# Editing a nanobody against a MOSC domain-containing protein

The target is a MOSC domain-containing protein from Dermacoccaceae, or possibly one domain of it.

Target sequence: MTMRVVHLAIYPEKGAPGVDLSTVAVEQEGLAGDRRKKAAIHLVTMPDMDQDDPPRANIVVDTAGTDLESLVGQQLQLGTVTLGVTQRPSNCPGIYADVIRPGQVSVGDDIDVTAPDQTD

Starting nanobody, numbered sequentially along the chain: QVQLVESGGGSVQAGGSLRLSCAASGSTRFLKGMGWFRQAPGKEREGVAALRKSDGSTYYANSVKGRFTVSLDNAKNTVYLQMNSLKPEDTALYYCAAWVTELYLNENLKGPDYWGQGTQVTVSA

Modelled complex:
Amino acid sequence: MTMRVVHLAIYPEKGAPGVDLSTVAVEQEGLAGDRRKKAAIHLVTMPDMDQDDPPRANIVVDTAGTDLESLVGQQLQLGTVTLGVTQRPSNCPGIYADVIRPGQVSVGDDIDVTAPDQTD
Amino acid sequence: QVQLVESGGGSVQAGGSLRLSCAASGSTRFLKGMGWFRQAPGKEREGVAALRKSDGSTYYANSVKGRFTVSLDNAKNTVYLQMNSLKPEDTALYYCAAWVTELYLNENLKGPDYWGQGTQVTVSA
């Protein structure tokens, strides 16, 4: 089974409801229209969202049982985008990622885990 | 991440009725729709009926229109298939299906993200 993008959201204003998207441009600083944060992108699993106070995450992933936290240090390919997984958040579930290659991501895209590709 | 459990299958004479149920559990907040597929012996799995949660729109295969009704209890994330005027040709393994990405209700029911294990429906002449 392959990991897949289930849900995309941005949070233009702190404390305001998020905006759900079916597709979004991913820029160097994060999802287009998202407010700027320390981490460019926050990814969580579907079960992570089954809480009374779910995280305000950008990308919800169907992992098919893979532990997202095991992906720290790896790269993710989704749509035309490459993300680098940087760390686990200290106060919430999921993983943070930086944008390595900007592009477009859509709900339903497969997510592939890849080794870092070094050109320099 | 989503589990689907079917019930209600069984044997019935032609002209009879059955009602299938399928409850979704687990990470259900992202469900976009639920529906039913079937597979008869020696045939490919085909879409039977589906319902989109956002607007209540439905799809029915031509072979079941007017006889089958799909409905959804949003509070329980449970889809039902009322099957009336059953024919021997309706004999199949019926699968519950769920979408968490997108559900397009045109001629093709493509891309369910989750499947049940199936419940047998047998219609004798």

All structures and binding changes here are computational predictions, not experimental observations.

## Trial 1: F to T at position 30, T to P at position 101

Q: The binder's F30, in loop CDR1, rests against target V6, H7, M46, M49 and V60. Its T101, in CDR3, touches target V107 and G108. What happens with threonine and proline, respectively?

A: Predicted affinity falls sharply, and no reliable pose emerges. Threonine probably underfills a largely hydrophobic patch, while proline may distort CDR3.

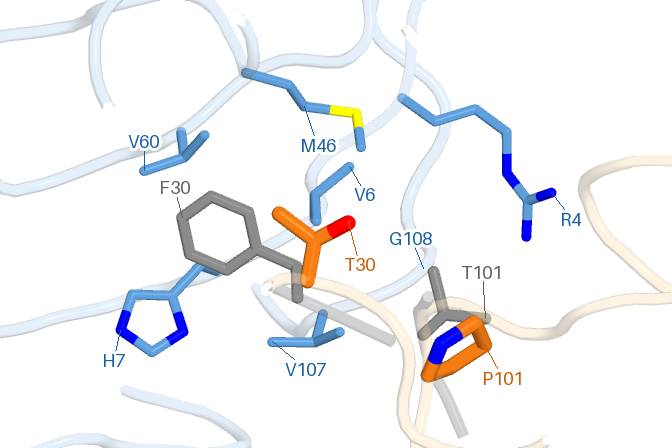
F to T at position 30 and T to P at position 101, overlaid on the parent's pose near target V6, M46 and V107 (old side chains gray, new orange, target blue). In every panel, a dashed line is a polar contact in that particular model; the text follows the consensus of the predictions, so the two can differ.

## Trial 2: G to D at position 26, Y to F at position 114

Q: Binder G26 grazes target D50, and binder Y114 hydrogen-bonds to target D62. How do aspartate and phenylalanine compare?

A: Computed binding goes down, with the binder's placement uncertain. Phenylalanine lacks tyrosine's hydrogen-bonding hydroxyl, and aspartate may repel target D50.

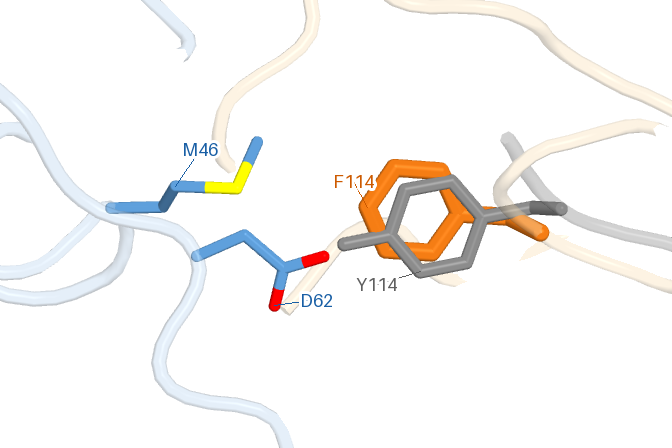
Y to F at position 114, with target M46 and D62.

## Trial 3: S to N at position 27, T to I at position 101

Q: Binder S27 touches target M46 and hydrogen-bonds to target D50, while binder T101 meets target V107 and G108. What do asparagine and isoleucine do here?

A: They are predicted to diminish binding. The new contacts are unresolved, but either larger side chain might crowd its neighbors.

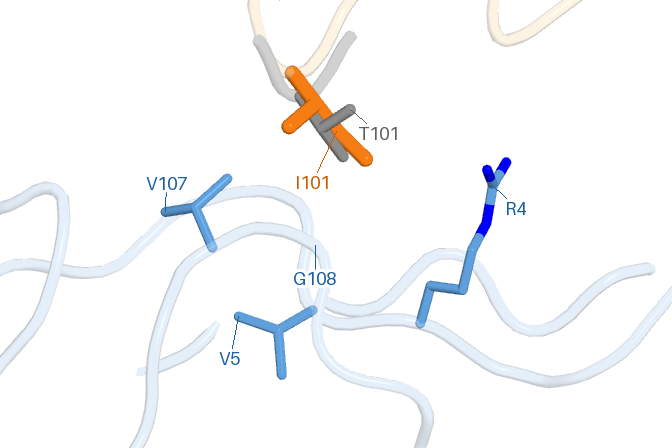
T to I at position 101, with target V107 and G108.

## Trial 4: F to Y at position 30, Y to L at position 114

Q: Binder F30 covers the hydrophobic patch, and binder Y114 bonds to target D62. What if they become tyrosine and leucine?

A: The result is a large predicted loss, without a dependable pose. Tyrosine may bury a polar hydroxyl, and leucine's side chain cannot hydrogen-bond.

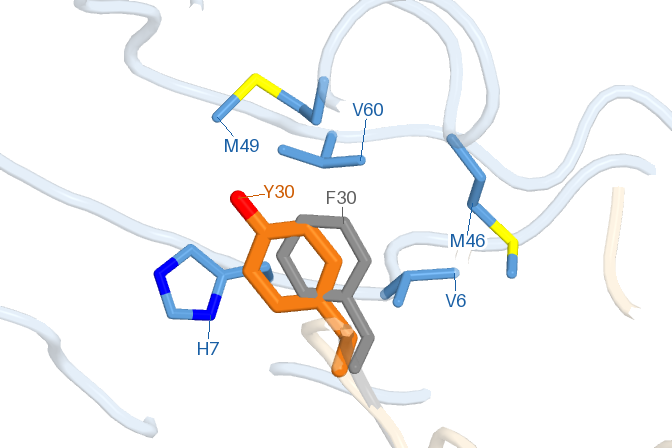
F to Y at position 30, with target V6, H7, M46, M49 and V60.

## Trial 5: R to K at position 29, T to L at position 101

Q: Binder R29 lies against target M49 and hydrogen-bonds to its backbone; binder T101 touches target V107 and G108. How do lysine and leucine fare?

A: Predicted affinity falls, and the geometry is unclear. Lysine keeps the charge but may lack arginine's reach, while leucine may be too bulky.

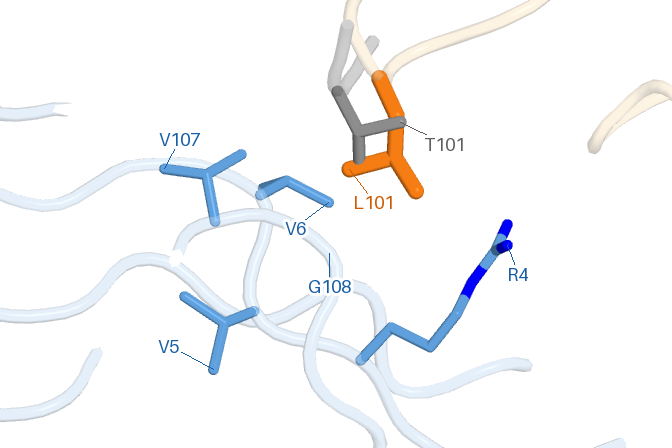
T to L at position 101, with target V6, V107 and G108.

## Trial 6: G to N at position 26, R to T at position 29

Q: Binder G26 skims target D50, and binder R29 holds target M49. What follows from asparagine and threonine?

A: Computed binding goes down. No pose is trustworthy, though threonine is plausibly too short to reach the target backbone, and the loop may need glycine's flexibility.

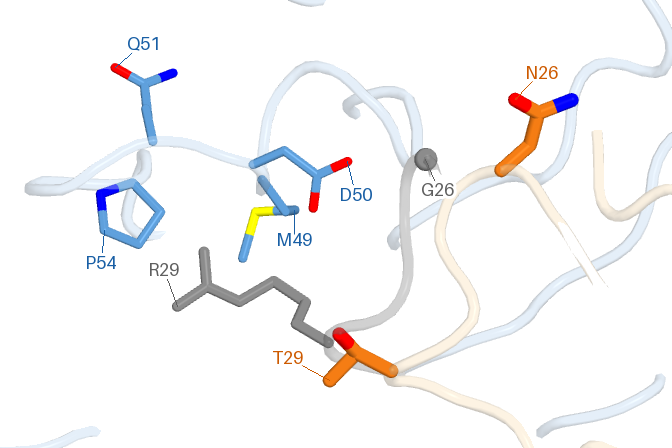
G to N at position 26 and R to T at position 29, with target M49 and D50.

## Trial 7: F to Y at position 30, Y to N at position 114

Q: Suppose tyrosine again replaces binder F30 on the hydrophobic patch, while asparagine replaces binder Y114, the partner of target D62. What changes?

A: There is a predicted loss, milder than in trial 4, again without a settled pose. Only position 114 differs between these variants, suggesting that a polar group suits the acidic neighbor better than leucine does. The starting nanobody remains the parent sequence.

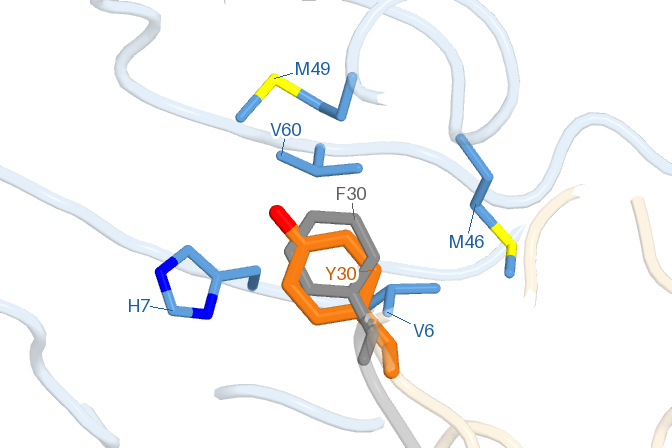
F to Y at position 30, with target V6, M46 and M49.

## Trial 8: T to V at position 28, D to F at position 113

Q: Binder T28 has no consistent target contact, while binder D113 forms a salt bridge with target R4. What do valine and phenylalanine bring?

A: Predicted affinity rises sharply, and this variant becomes the parent sequence. Binder F113 makes a backbone hydrogen bond to target R4 and nestles against target R4, V5, V6 and G108. Binder V28 still lacks a steady partner, and binder T101 gives up target G108.

The surface buried by the ring probably outweighs the salt bridge, since water competes for exposed charges. The contacts point to position 113, but neither replacement is tested alone.

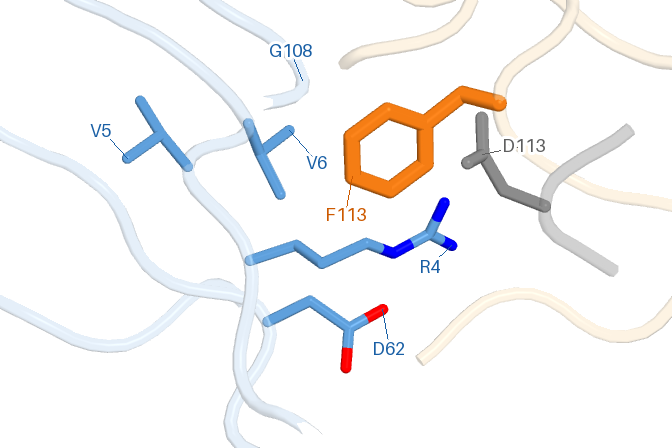
D to F at position 113, with target R4, V5, V6 and G108.

## Trial 9: V to L at position 100, T to F at position 101

Q: In the new parent sequence, binder V100 touches target V6, while binder T101 touches target V107 and hydrogen-bonds to target S22. How do leucine and phenylalanine compare?

A: Computed binding goes down steeply, leaving no credible pose. Both side chains grow, possibly pushing CDR3 off the surface, and threonine's hydroxyl is gone.

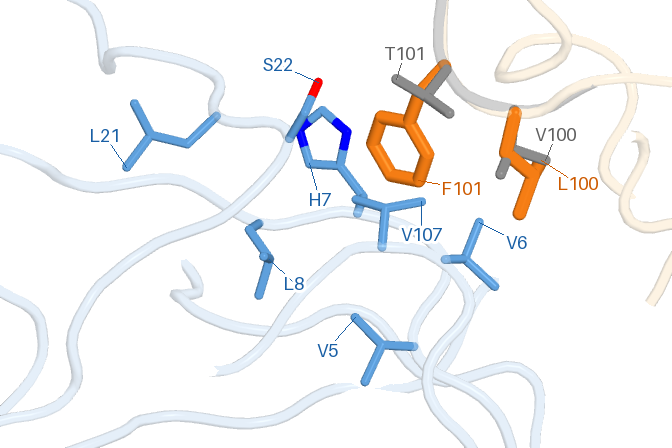
V to L at position 100 and T to F at position 101, overlaid on the parent's pose near target V6, S22 and V107.

## Trial 10: F to M at position 30, V to P at position 100

Q: Binder F30 sits on the hydrophobic patch, sharing target V6 with binder V100. What happens with methionine and proline?

A: The pair is predicted to diminish binding greatly, and its contacts cannot be assigned. Flexible methionine may be a poor substitute for a flat ring, and proline may strain the backbone.

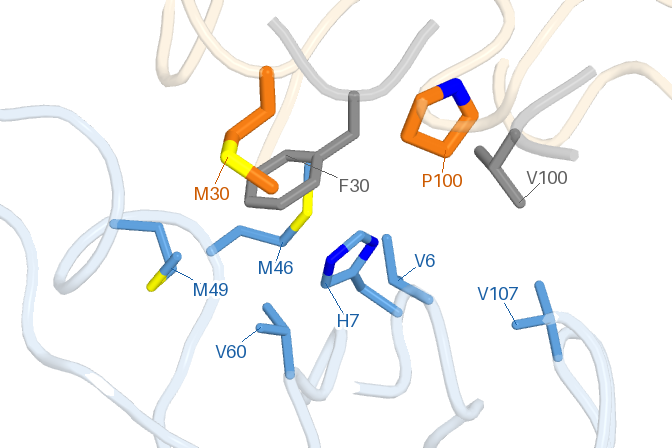
F to M at position 30 and V to P at position 100, with target V6 and M46.

## Trial 11: L to A at position 103, F to N at position 113

Q: Binder L103 leans on target S22, and binder F113 spans target R4, V5, V6 and G108. What do alanine and asparagine do?

A: Predicted affinity falls sharply. Binder N113 keeps the backbone hydrogen bond and packing with target R4 but loses the other partners. Binder A103 has no lasting contact, while binder V100 picks up target V107. This suggests that the ring's packing matters beyond the hydrogen bond, although losing leucine may contribute.

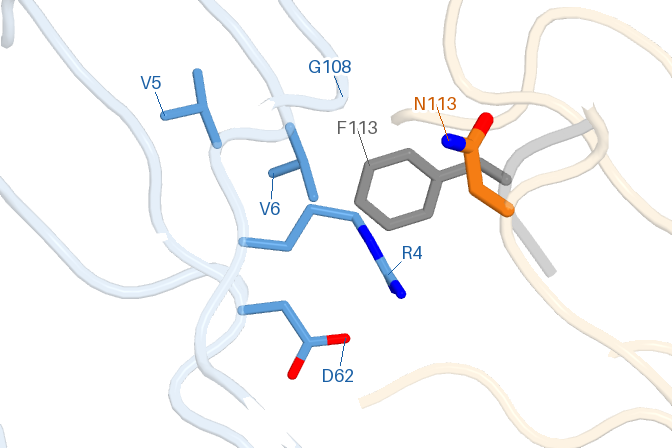
F to N at position 113, with target R4, V5, V6 and G108.

## Trial 12: S to P at position 27, T to V at position 101

Q: Binder S27 and T101 hydrogen-bond to target D50 and S22, respectively. What if they become proline and valine?

A: A predicted loss follows. Binder P27 still touches target M46, and binder V101 still touches target V107, but both hydrogen bonds disappear. Packing alone seems insufficient at one or both sites.

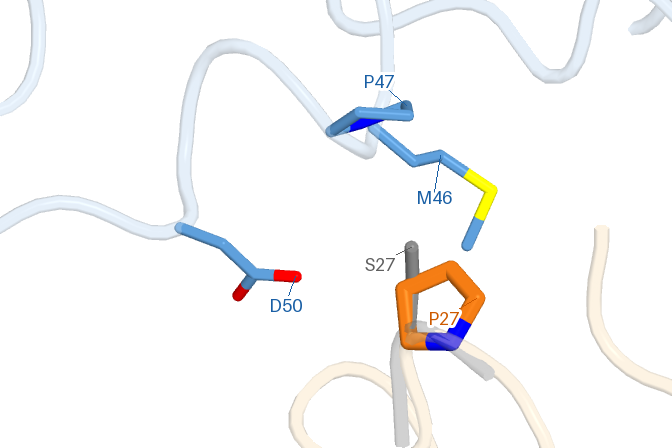
S to P at position 27, with target M46, P47 and D50.

## Trial 13: S to Y at position 27, T to Y at position 101

Q: Binder S27 meets target M46 and D50, and binder T101 meets target S22 and V107. How does tyrosine fare at both positions?

A: Computed binding goes down. Binder Y27 lies against target M46, P47 and D50, and binder Y101 against target V107, yet neither hydrogen bond survives. The rings probably carry their hydroxyls too far out.

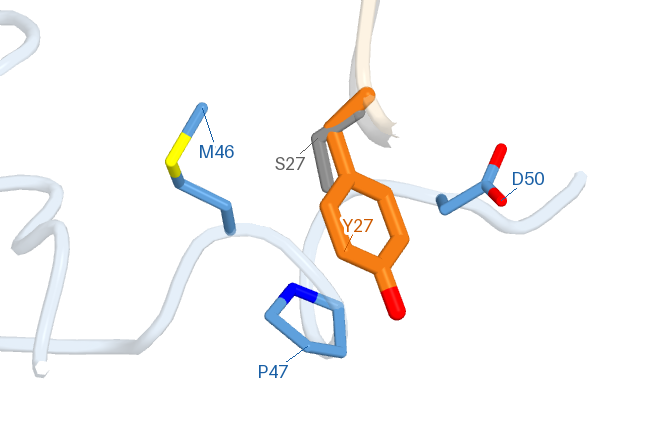
S to Y at position 27, with target M46, P47 and D50.

## Trial 14: F to N at position 113, Y to R at position 114

Q: Binder F113 covers target R4, V5, V6 and G108, and binder Y114 bonds to target D62. What comes of asparagine and arginine?

A: The predicted loss is large, and the pose is uncertain. As in trial 11, removing the ring at position 113 is a likely cause. Any attraction between arginine and target D62 apparently fails to compensate.

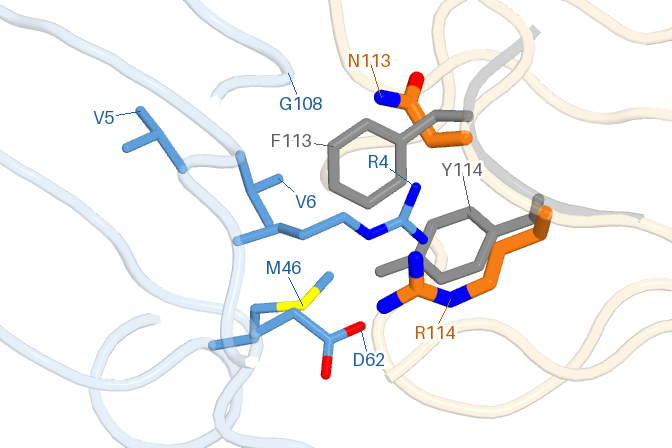
F to N at position 113 and Y to R at position 114, overlaid on the parent's pose near target R4 and D62.

## Trial 15: N to Y at position 108, G to T at position 111

Q: Binder N108 and G111, both in CDR3, have no consistent target contacts. What happens with tyrosine and threonine?

A: These replacements are predicted to boost binding, and both join the parent sequence. Neither new residue touches the target steadily, so contacts do not explain the gain. An effect on loop shape or stiffness is possible.

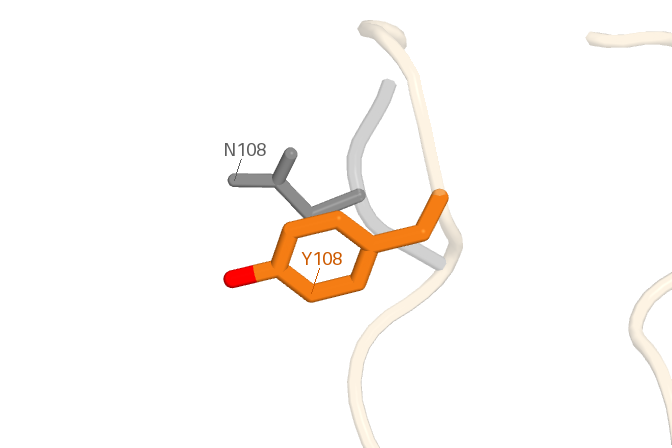
N to Y at position 108, with no target residue near enough to draw.

## Trial 16: S to L at position 27, F to I at position 30

Q: Binder S27 engages target M46 and D50, and binder F30 occupies the hydrophobic patch. How do leucine and isoleucine compare?

A: Predicted affinity falls steeply, so the parent sequence stands. No reliable pose is available, but leucine lacks serine's hydroxyl, and branched isoleucine probably cannot match the ring's shape.

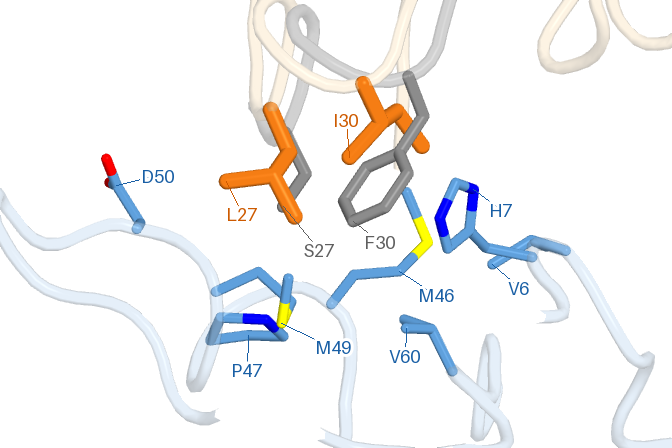
S to L at position 27 and F to I at position 30, with target V6, M46 and D50.

## The final design

The best design comes from trial 15. It carries T to V at position 28, N to Y at position 108, G to T at position 111 and D to F at position 113. Its predicted gain over the start is large, with moderate confidence in the modelled interface.

Final sequence: QVQLVESGGGSVQAGGSLRLSCAASGSVRFLKGMGWFRQAPGKEREGVAALRKSDGSTYYANSVKGRFTVSLDNAKNTVYLQMNSLKPEDTALYYCAAWVTELYLNEYLKTPFYWGQGTQVTVSA

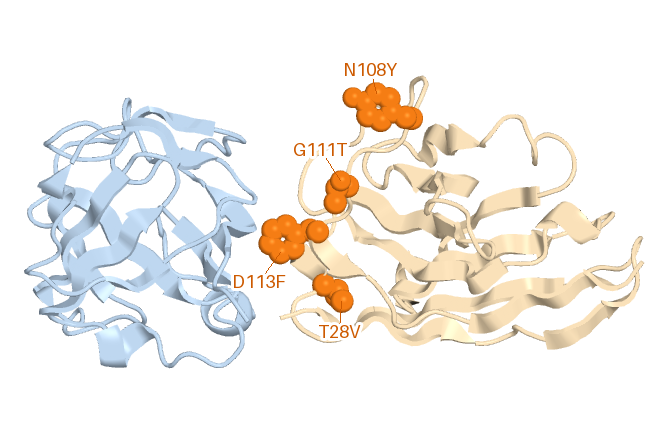
The final complex, target pale blue and binder pale orange, with side chains that differ from the start as orange spheres.

## What this target wants from a binder

The predictions favor two aromatic anchors: binder F30 on target V6, H7, M46, M49 and V60, and binder F113 on target R4, V5, V6 and G108. At position 113, broad packing with a backbone hydrogen bond appears preferable to a salt bridge.

Around these anchors, they favor well-placed hydrogen bonds from binder S27, R29 and Y114 to target D50, the M49 backbone and D62, respectively. Compact binder V100 and T101 suit target V6 and V107. Binder Y108 and T111 are favored together, despite lacking steady contacts.

The predictions discourage replacing either anchor, enlarging the side chains at binder positions 27, 100 or 101, removing hydrogen-bonding groups, and putting proline at contact positions. Because every trial pairs two replacements, these single-position preferences remain inferences.